User: My target is alpha-acetolactate decarboxylase from Flavobacteriales, and my binder is a nanobody.

Target sequence: MRSLGILAAISLLLSSCSKSINSTEVYPVSAMKKVMMGEDLSQNIKWDTLNKDFLFAVAPLGRIEGEVTIIDGEMFVSSVGEDQAVIINNSWDITSPFAVYTFVENWTTYKHNLSISSEDELQEQIELIAEAHGYDLDNDAFAFRLKGHFNQLDYHIISKPKDEQEHNHELHKKAKKHYYLTDVDGELIGFYSRNHEGIFTHKGSYVHVHFVSSNKDHAGHIENLEINAKVEILLPTK

Starting nanobody: DVQLVESGGGLVQPGGSLRLSCAASESISIINPMAWYRQGPGEQRELVAVIFTEDNTIYADSVKGRFTISRDNAKNMVYLLMSNLRPEDTAVYYCNRSSRGPWGQGTQVTVSS

Predicted starting complex, target first:
Amino acid sequence: MRSLGILAAISLLLSSCSKSINSTEVYPVSAMKKVMMGEDLSQNIKWDTLNKDFLFAVAPLGRIEGEVTIIDGEMFVSSVGEDQAVIINNSWDITSPFAVYTFVENWTTYKHNLSISSEDELQEQIELIAEAHGYDLDNDAFAFRLKGHFNQLDYHIISKPKDEQEHNHELHKKAKKHYYLTDVDGELIGFYSRNHEGIFTHKGSYVHVHFVSSNKDHAGHIENLEINAKVEILLPTK
Amino acid sequence: DVQLVESGGGLVQPGGSLRLSCAASESISIINPMAWYRQGPGEQRELVAVIFTEDNTIYADSVKGRFTISRDNAKNMVYLLMSNLRPEDTAVYYCNRSSRGPWGQGTQVTVSS
Repeated sequence: MRSLGILAAISLLLSSCSKSINSTEVYPVSAMKKVMMGEDLSQNIKWDTLNKDFLFAVAPLGRIEGEVTIIDGEMFVSSVGEDQAVIINNSWDITSPFAVYTFVENWTTYKHNLSISSEDELQEQIELIAEAHGYDLDNDAFAFRLKGHFNQLDYHIISKPKDEQEHNHELHKKAKKHYYLTDVDGELIGFYSRNHEGIFTHKGSYVHVHFVSSNKDHAGHIENLEINAKVEILLPTK
Repeated sequence: DVQLVESGGGLVQPGGSLRLSCAASESISIINPMAWYRQGPGEQRELVAVIFTEDNTIYADSVKGRFTISRDNAKNMVYLLMSNLRPEDTAVYYCNRSSRGPWGQGTQVTVSS
């Protein structure tokens, strides 16, 4: 079962050069489960081939050596340096083994006072807001953003050692480097779907969410969060 | 486990009003947000209104301007004030914190002349 679906997705992107952007369409590339279990580490997307206009994405970097976060055409490649320092660069000459991305020109902003202390609570509140605004949670895949103040924001950067040749779930789990922030401003970019577990969300979750700090010195895959503030929730305008 | 019990439904003429109540088994000052859903005959359950705080609410387009969600934290109650009711508002109404259940018995609202 080779990358025919991936080639089809690439073809659709190329054929859509003359089409208007569909603000709610979400594009998966390969599958998280295959990559994280070590079954397929092919580089299934090359980021410098995509139109950068209105692009949003989350993915691991290359051969599981960092995180990719794209917010409105701005690239954040986060990796782990000496003494576990966070290194952020903006290079587009990179690849990922799996990804989820979208093109969204127009966002509708909803301001809410939120009190949440977990990713599960974030998921629940995104579900309620999206459903109230016409999203079909059972069938729609969509991106969302959250801008605001975080009392706590924990994230990881996956950082497989360059000389490690084995690829499996336990090794990739151990490769996560954890960061713990308090009282930080920033933005979440996430993707929601009830139908993509193991594809772009992990088992037991309907979301895949990355964080970028307002100072742009932290970026990665969220582990935990605490919000008790007025925030902006952004959904693609339908 | 939060237990939620809906009440206040009934038969009402078009243009009439009803106030639904949702009694919670735990303090709703901790439960945020709270929501009302409804399910009409032969229809899928749909979101009607969400309340985060008294001045932070969301309404489905079909009920905006006619329905008001509110909460009373001291009484552990969430309310739905429905006004200018229409036949298409006929449904079983449920309160919940999420779209995934578990669901209570609900309270029937029937709008008929």

What is the site like?

Expert: It spans a target helix, with acidic E124, E127 and E131 around hydrophobic L128 and I129, a neighbouring strand carrying H112, and a loop bearing R194. Numbering is sequential along each chain, with no antibody scheme. All structures and binding outcomes here are computed, and none is measured.

User: The first step is R97P. Does it outperform the starting nanobody?

Expert: No, it is predicted to underperform. Binder R97, in CDR3, forms a salt bridge with target E124, while the variant cannot be placed reliably. Proline removes the charge and constrains the backbone, and either could matter. The start remains the parent sequence, the best design so far.

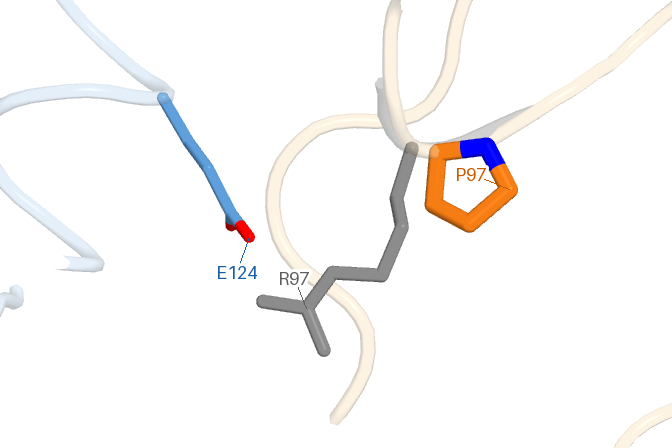
R97P near target E124, with the old side chain gray, the new one orange and target residues blue. In every panel, a dashed line is a polar contact in that particular model; the text follows the consensus of the predictions, so the two can differ.

User: Should I expect T53F to boost binding?

Expert: Yes, a boost is predicted. In CDR2, threonine only grazes target N113, whereas phenylalanine lies against N113, L114 and S115. The broad ring probably covers strand surface that threonine cannot reach. Binder S99 also gains a hydrogen bond to target E127. T53F joins the parent sequence.

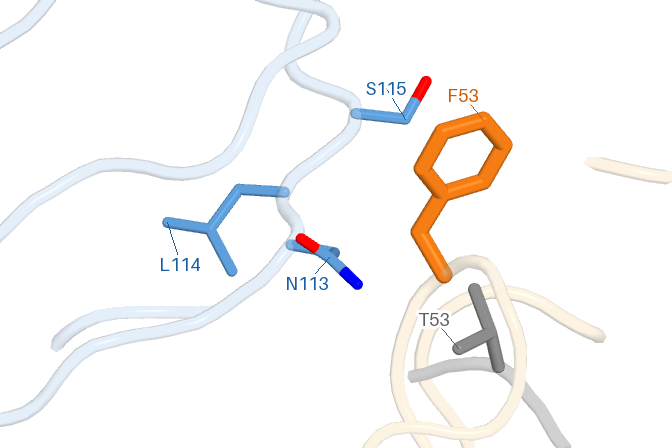
T53F beside target N113, L114 and S115, with the old binder laid onto the new pose.

User: Is binding preserved, improved or reduced following P33K?

Expert: Greatly reduced, in the prediction. This CDR1 proline rests on Q125 and L128 of the target helix, and with lysine no dependable binding arrangement emerges. A long, charged chain may fit poorly where a compact ring sits. P33 stays.

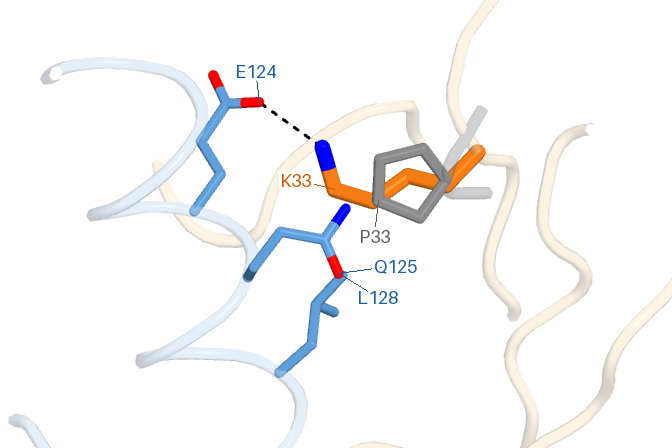
P33K with target E124, Q125 and L128.

User: Would I58F outcompete the parent sequence?

Expert: No, it is expected to lose by a wide margin. In CDR2, I58 nestles against target H112, I129 and A132, where strand meets helix. The variant's placement is uncertain, perhaps because the ring is too bulky for that space. I58 is kept.

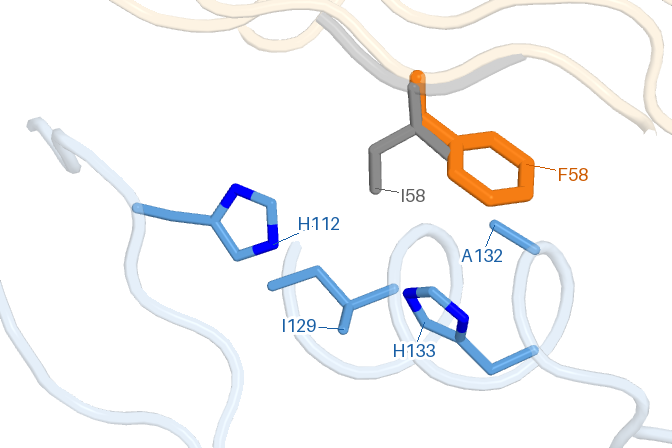
I58F among target H112, I129, A132 and H133, with the variant laid onto the earlier design's pose.

User: Would you expect R100N to help engage the target?

Expert: No, it is predicted to hinder engagement. In CDR3, R100 forms salt bridges with target E124 and E127, though it lies near the similarly charged R194. Asparagine hydrogen-bonds to R194 instead. Binder R97 regains a bridge to E124 that the parent sequence lacks, while S99 loses its bond to E127. The lost contacts seem to outweigh the gains, and R100 remains.

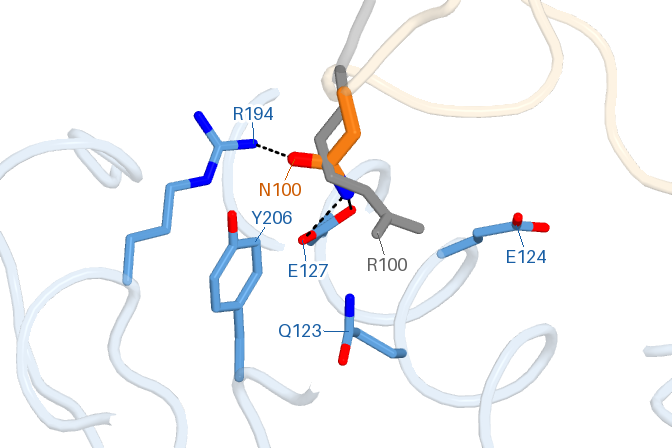
R100N with target Q123, E124, E127, R194 and Y206.

User: Does I31T bind better than the parent sequence?

Expert: Yes, far better in the prediction. In CDR1, isoleucine has no consistent target contact, and threonine just brushes target S115. Elsewhere, binder F53 gains contact with target N228, and binder N56 settles against target N113, hydrogen-bonding to its backbone. The smaller, polar residue may let CDR2 seat more closely on the strand. This mutation is carried forward.

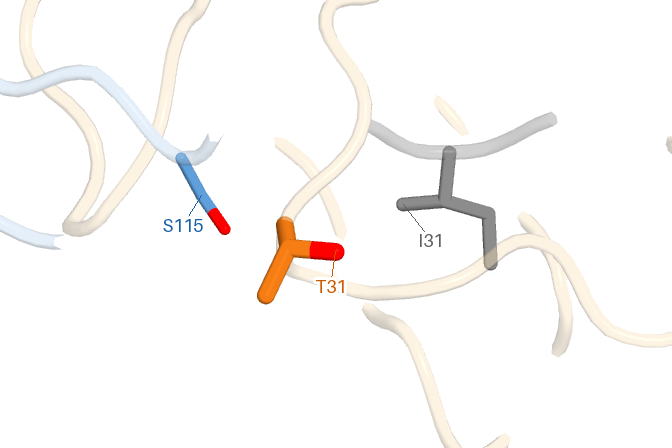
I31T near target S115, with the old binder laid onto the new pose.

User: Is S98Y likely to boost binding?

Expert: No, expect a steep decline. This CDR3 serine lightly touches target L128, and the tyrosine variant finds no convincing fit. There may be too little room for a ring beside the helix. S98 stays.

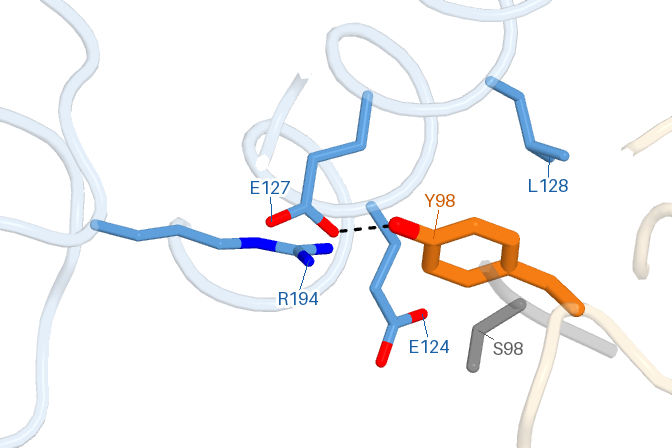
S98Y with target E124, E127, L128 and R194.

User: Does F53Y preserve, improve or reduce binding?

Expert: Predicted binding is preserved. Both rings contact target N113, L114, S115 and N228, and both residues make a backbone-to-backbone hydrogen bond with N113. The ring appears to do the work, with the hydroxyl adding little. The parent sequence keeps F53.

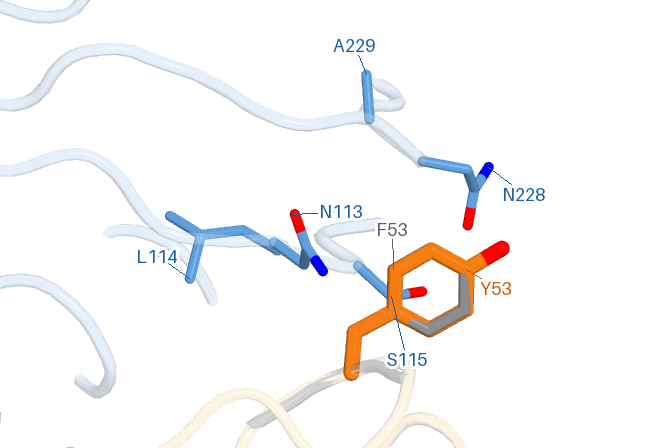
F53Y against target N113, L114, S115, N228 and A229.

User: Would P33A outcompete the parent sequence for the target?

Expert: No, it is predicted to lose heavily. Alanine still touches target L128, but trades packing on Q125 for a hydrogen bond from its backbone. Binder N32 and R100 gain polar contacts, yet F52 loses target L114, and F53 loses both N228 and its backbone bond to N113. Proline may therefore help position CDR2 too, and it is retained.

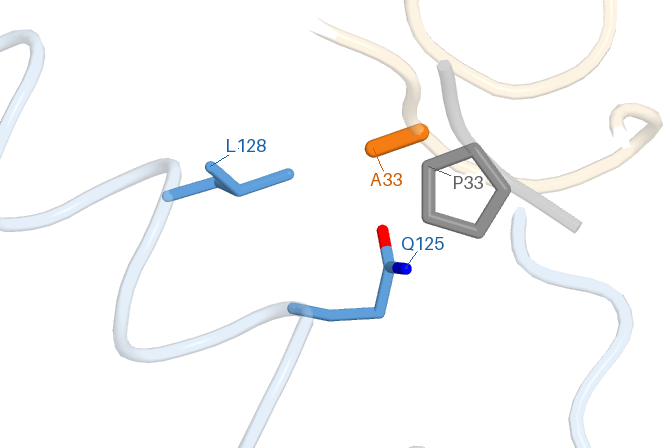
P33A beside target Q125 and L128.

User: Should R97V help the binder engage?

Expert: No, it is expected to hinder engagement severely. In the current parent sequence, R97 only skims target L128, and valine makes no lasting contact, so the contacts do not explain the drop. Since proline also fares worse, arginine might support the shape of CDR3. R97 stays.

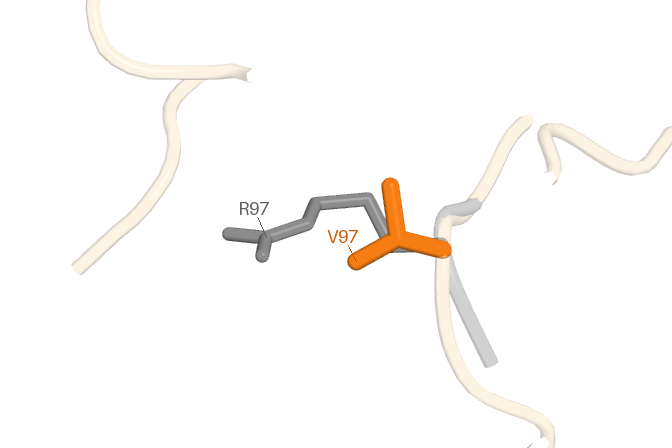
R97V, with no target residue close enough to be drawn.

User: Does N56S outperform the parent sequence?

Expert: Yes, it is predicted to. Serine keeps this CDR2 position's contacts, touching target H112 and N113 and hydrogen-bonding to H112 and the N113 backbone. Binder E54 now also meets N113. A shorter polar side chain plausibly supplies the same bonds while letting the loop draw closer. N56S enters the parent sequence.

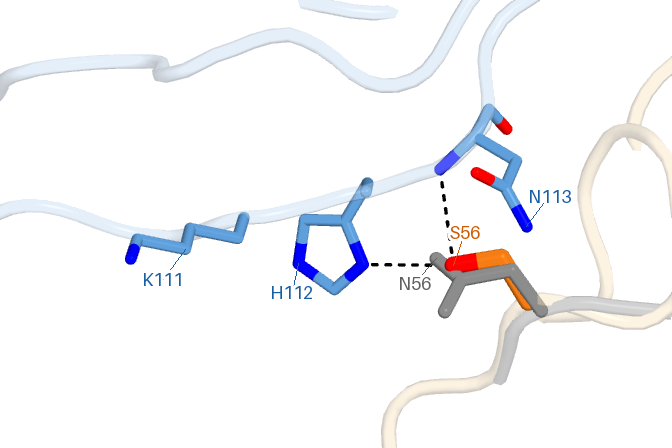
N56S beside target K111, H112 and N113.

User: Is binding preserved, improved or reduced after P33T?

Expert: Modelled binding is sharply reduced. Threonine touches and hydrogen-bonds to target Q125 but gives up proline's contact with L128. Binder L47 gains contacts with the helix, while F52 exchanges target Q125 for H112, and framework Y37 loses its packing and hydrogen bond with target E131. The new bonds apparently cannot replace proline's fit, so P33 remains.

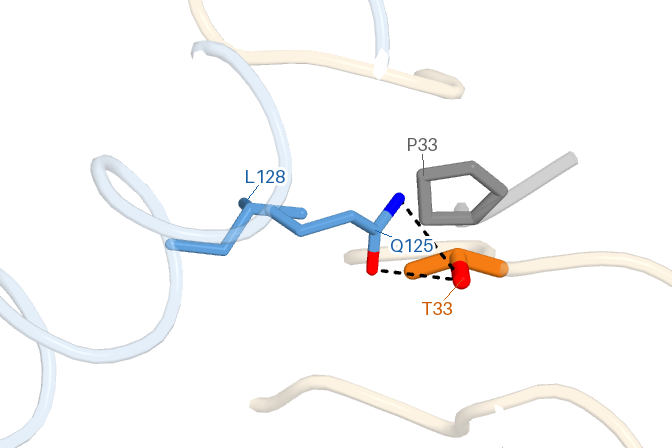
P33T beside target Q125 and L128.

User: With S56 now in place, would P33A outcompete the parent sequence?

Expert: No, it is again expected to fall far behind. Alanine's backbone bonds to target Q125, but proline's packing on Q125 and L128 disappears. Binder V50 loses target L128, and F52 loses L114 and Q125, despite new contacts from binder N32, F52 and I58. This again suggests that proline helps seat its neighbours. The mutation is not kept.

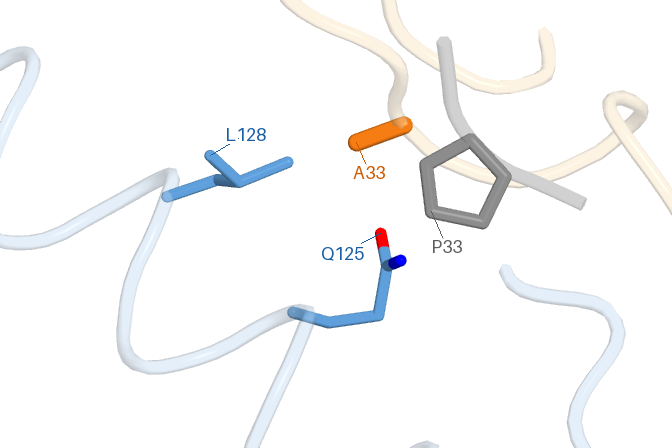
P33A in the S56 background, with target Q125 and L128.

User: Would you expect S56R to help at this step?

Expert: No, a large loss of binding is predicted. Serine hydrogen-bonds to target H112 and the N113 backbone, whereas the arginine variant has no trustworthy placement. Its long, charged side chain probably crowds a spot that accommodates asparagine and favors serine. S56 stays.

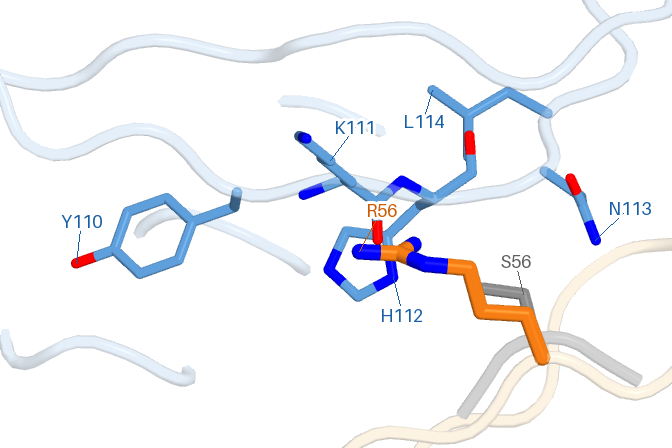
S56R along target Y110 to L114, with the variant laid onto the earlier design's pose.

User: Which design is best overall?

Expert: The one carrying I31T, T53F and N56S. It is predicted to bind far better than the start, with a confidently modelled interface.

Final sequence: DVQLVESGGGLVQPGGSLRLSCAASESISITNPMAWYRQGPGEQRELVAVIFFEDSTIYADSVKGRFTISRDNAKNMVYLLMSNLRPEDTAVYYCNRSSRGPWGQGTQVTVSS

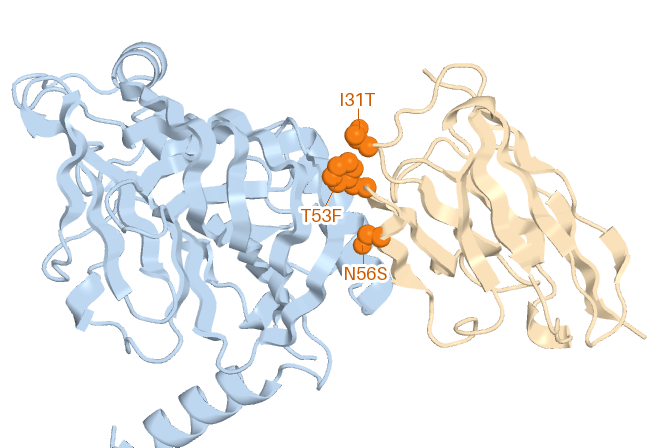
The whole final complex, with the target pale blue, the binder pale orange and the side chains changed by I31T, T53F and N56S as orange spheres.

User: What does this target want from a binder?

Expert: Along the target strand, the predictions favor an aromatic ring at binder position 53, either phenylalanine or tyrosine, with small polar residues at 31 and 56. Over the helix, they favor proline at 33 and a hydrophobic surface from binder L47, V50, F52 and I58, although only I58 of those four is varied here. Binder Y37 and S99 add hydrogen bonds to the helix's glutamates. Arginine is preferred over the replacements tried at 97 and 100, even though neither forms a salt bridge in the final model.

The predictions argue against replacing P33, even for a new hydrogen bond, and against bulky substitutions at 56, 58 and 98.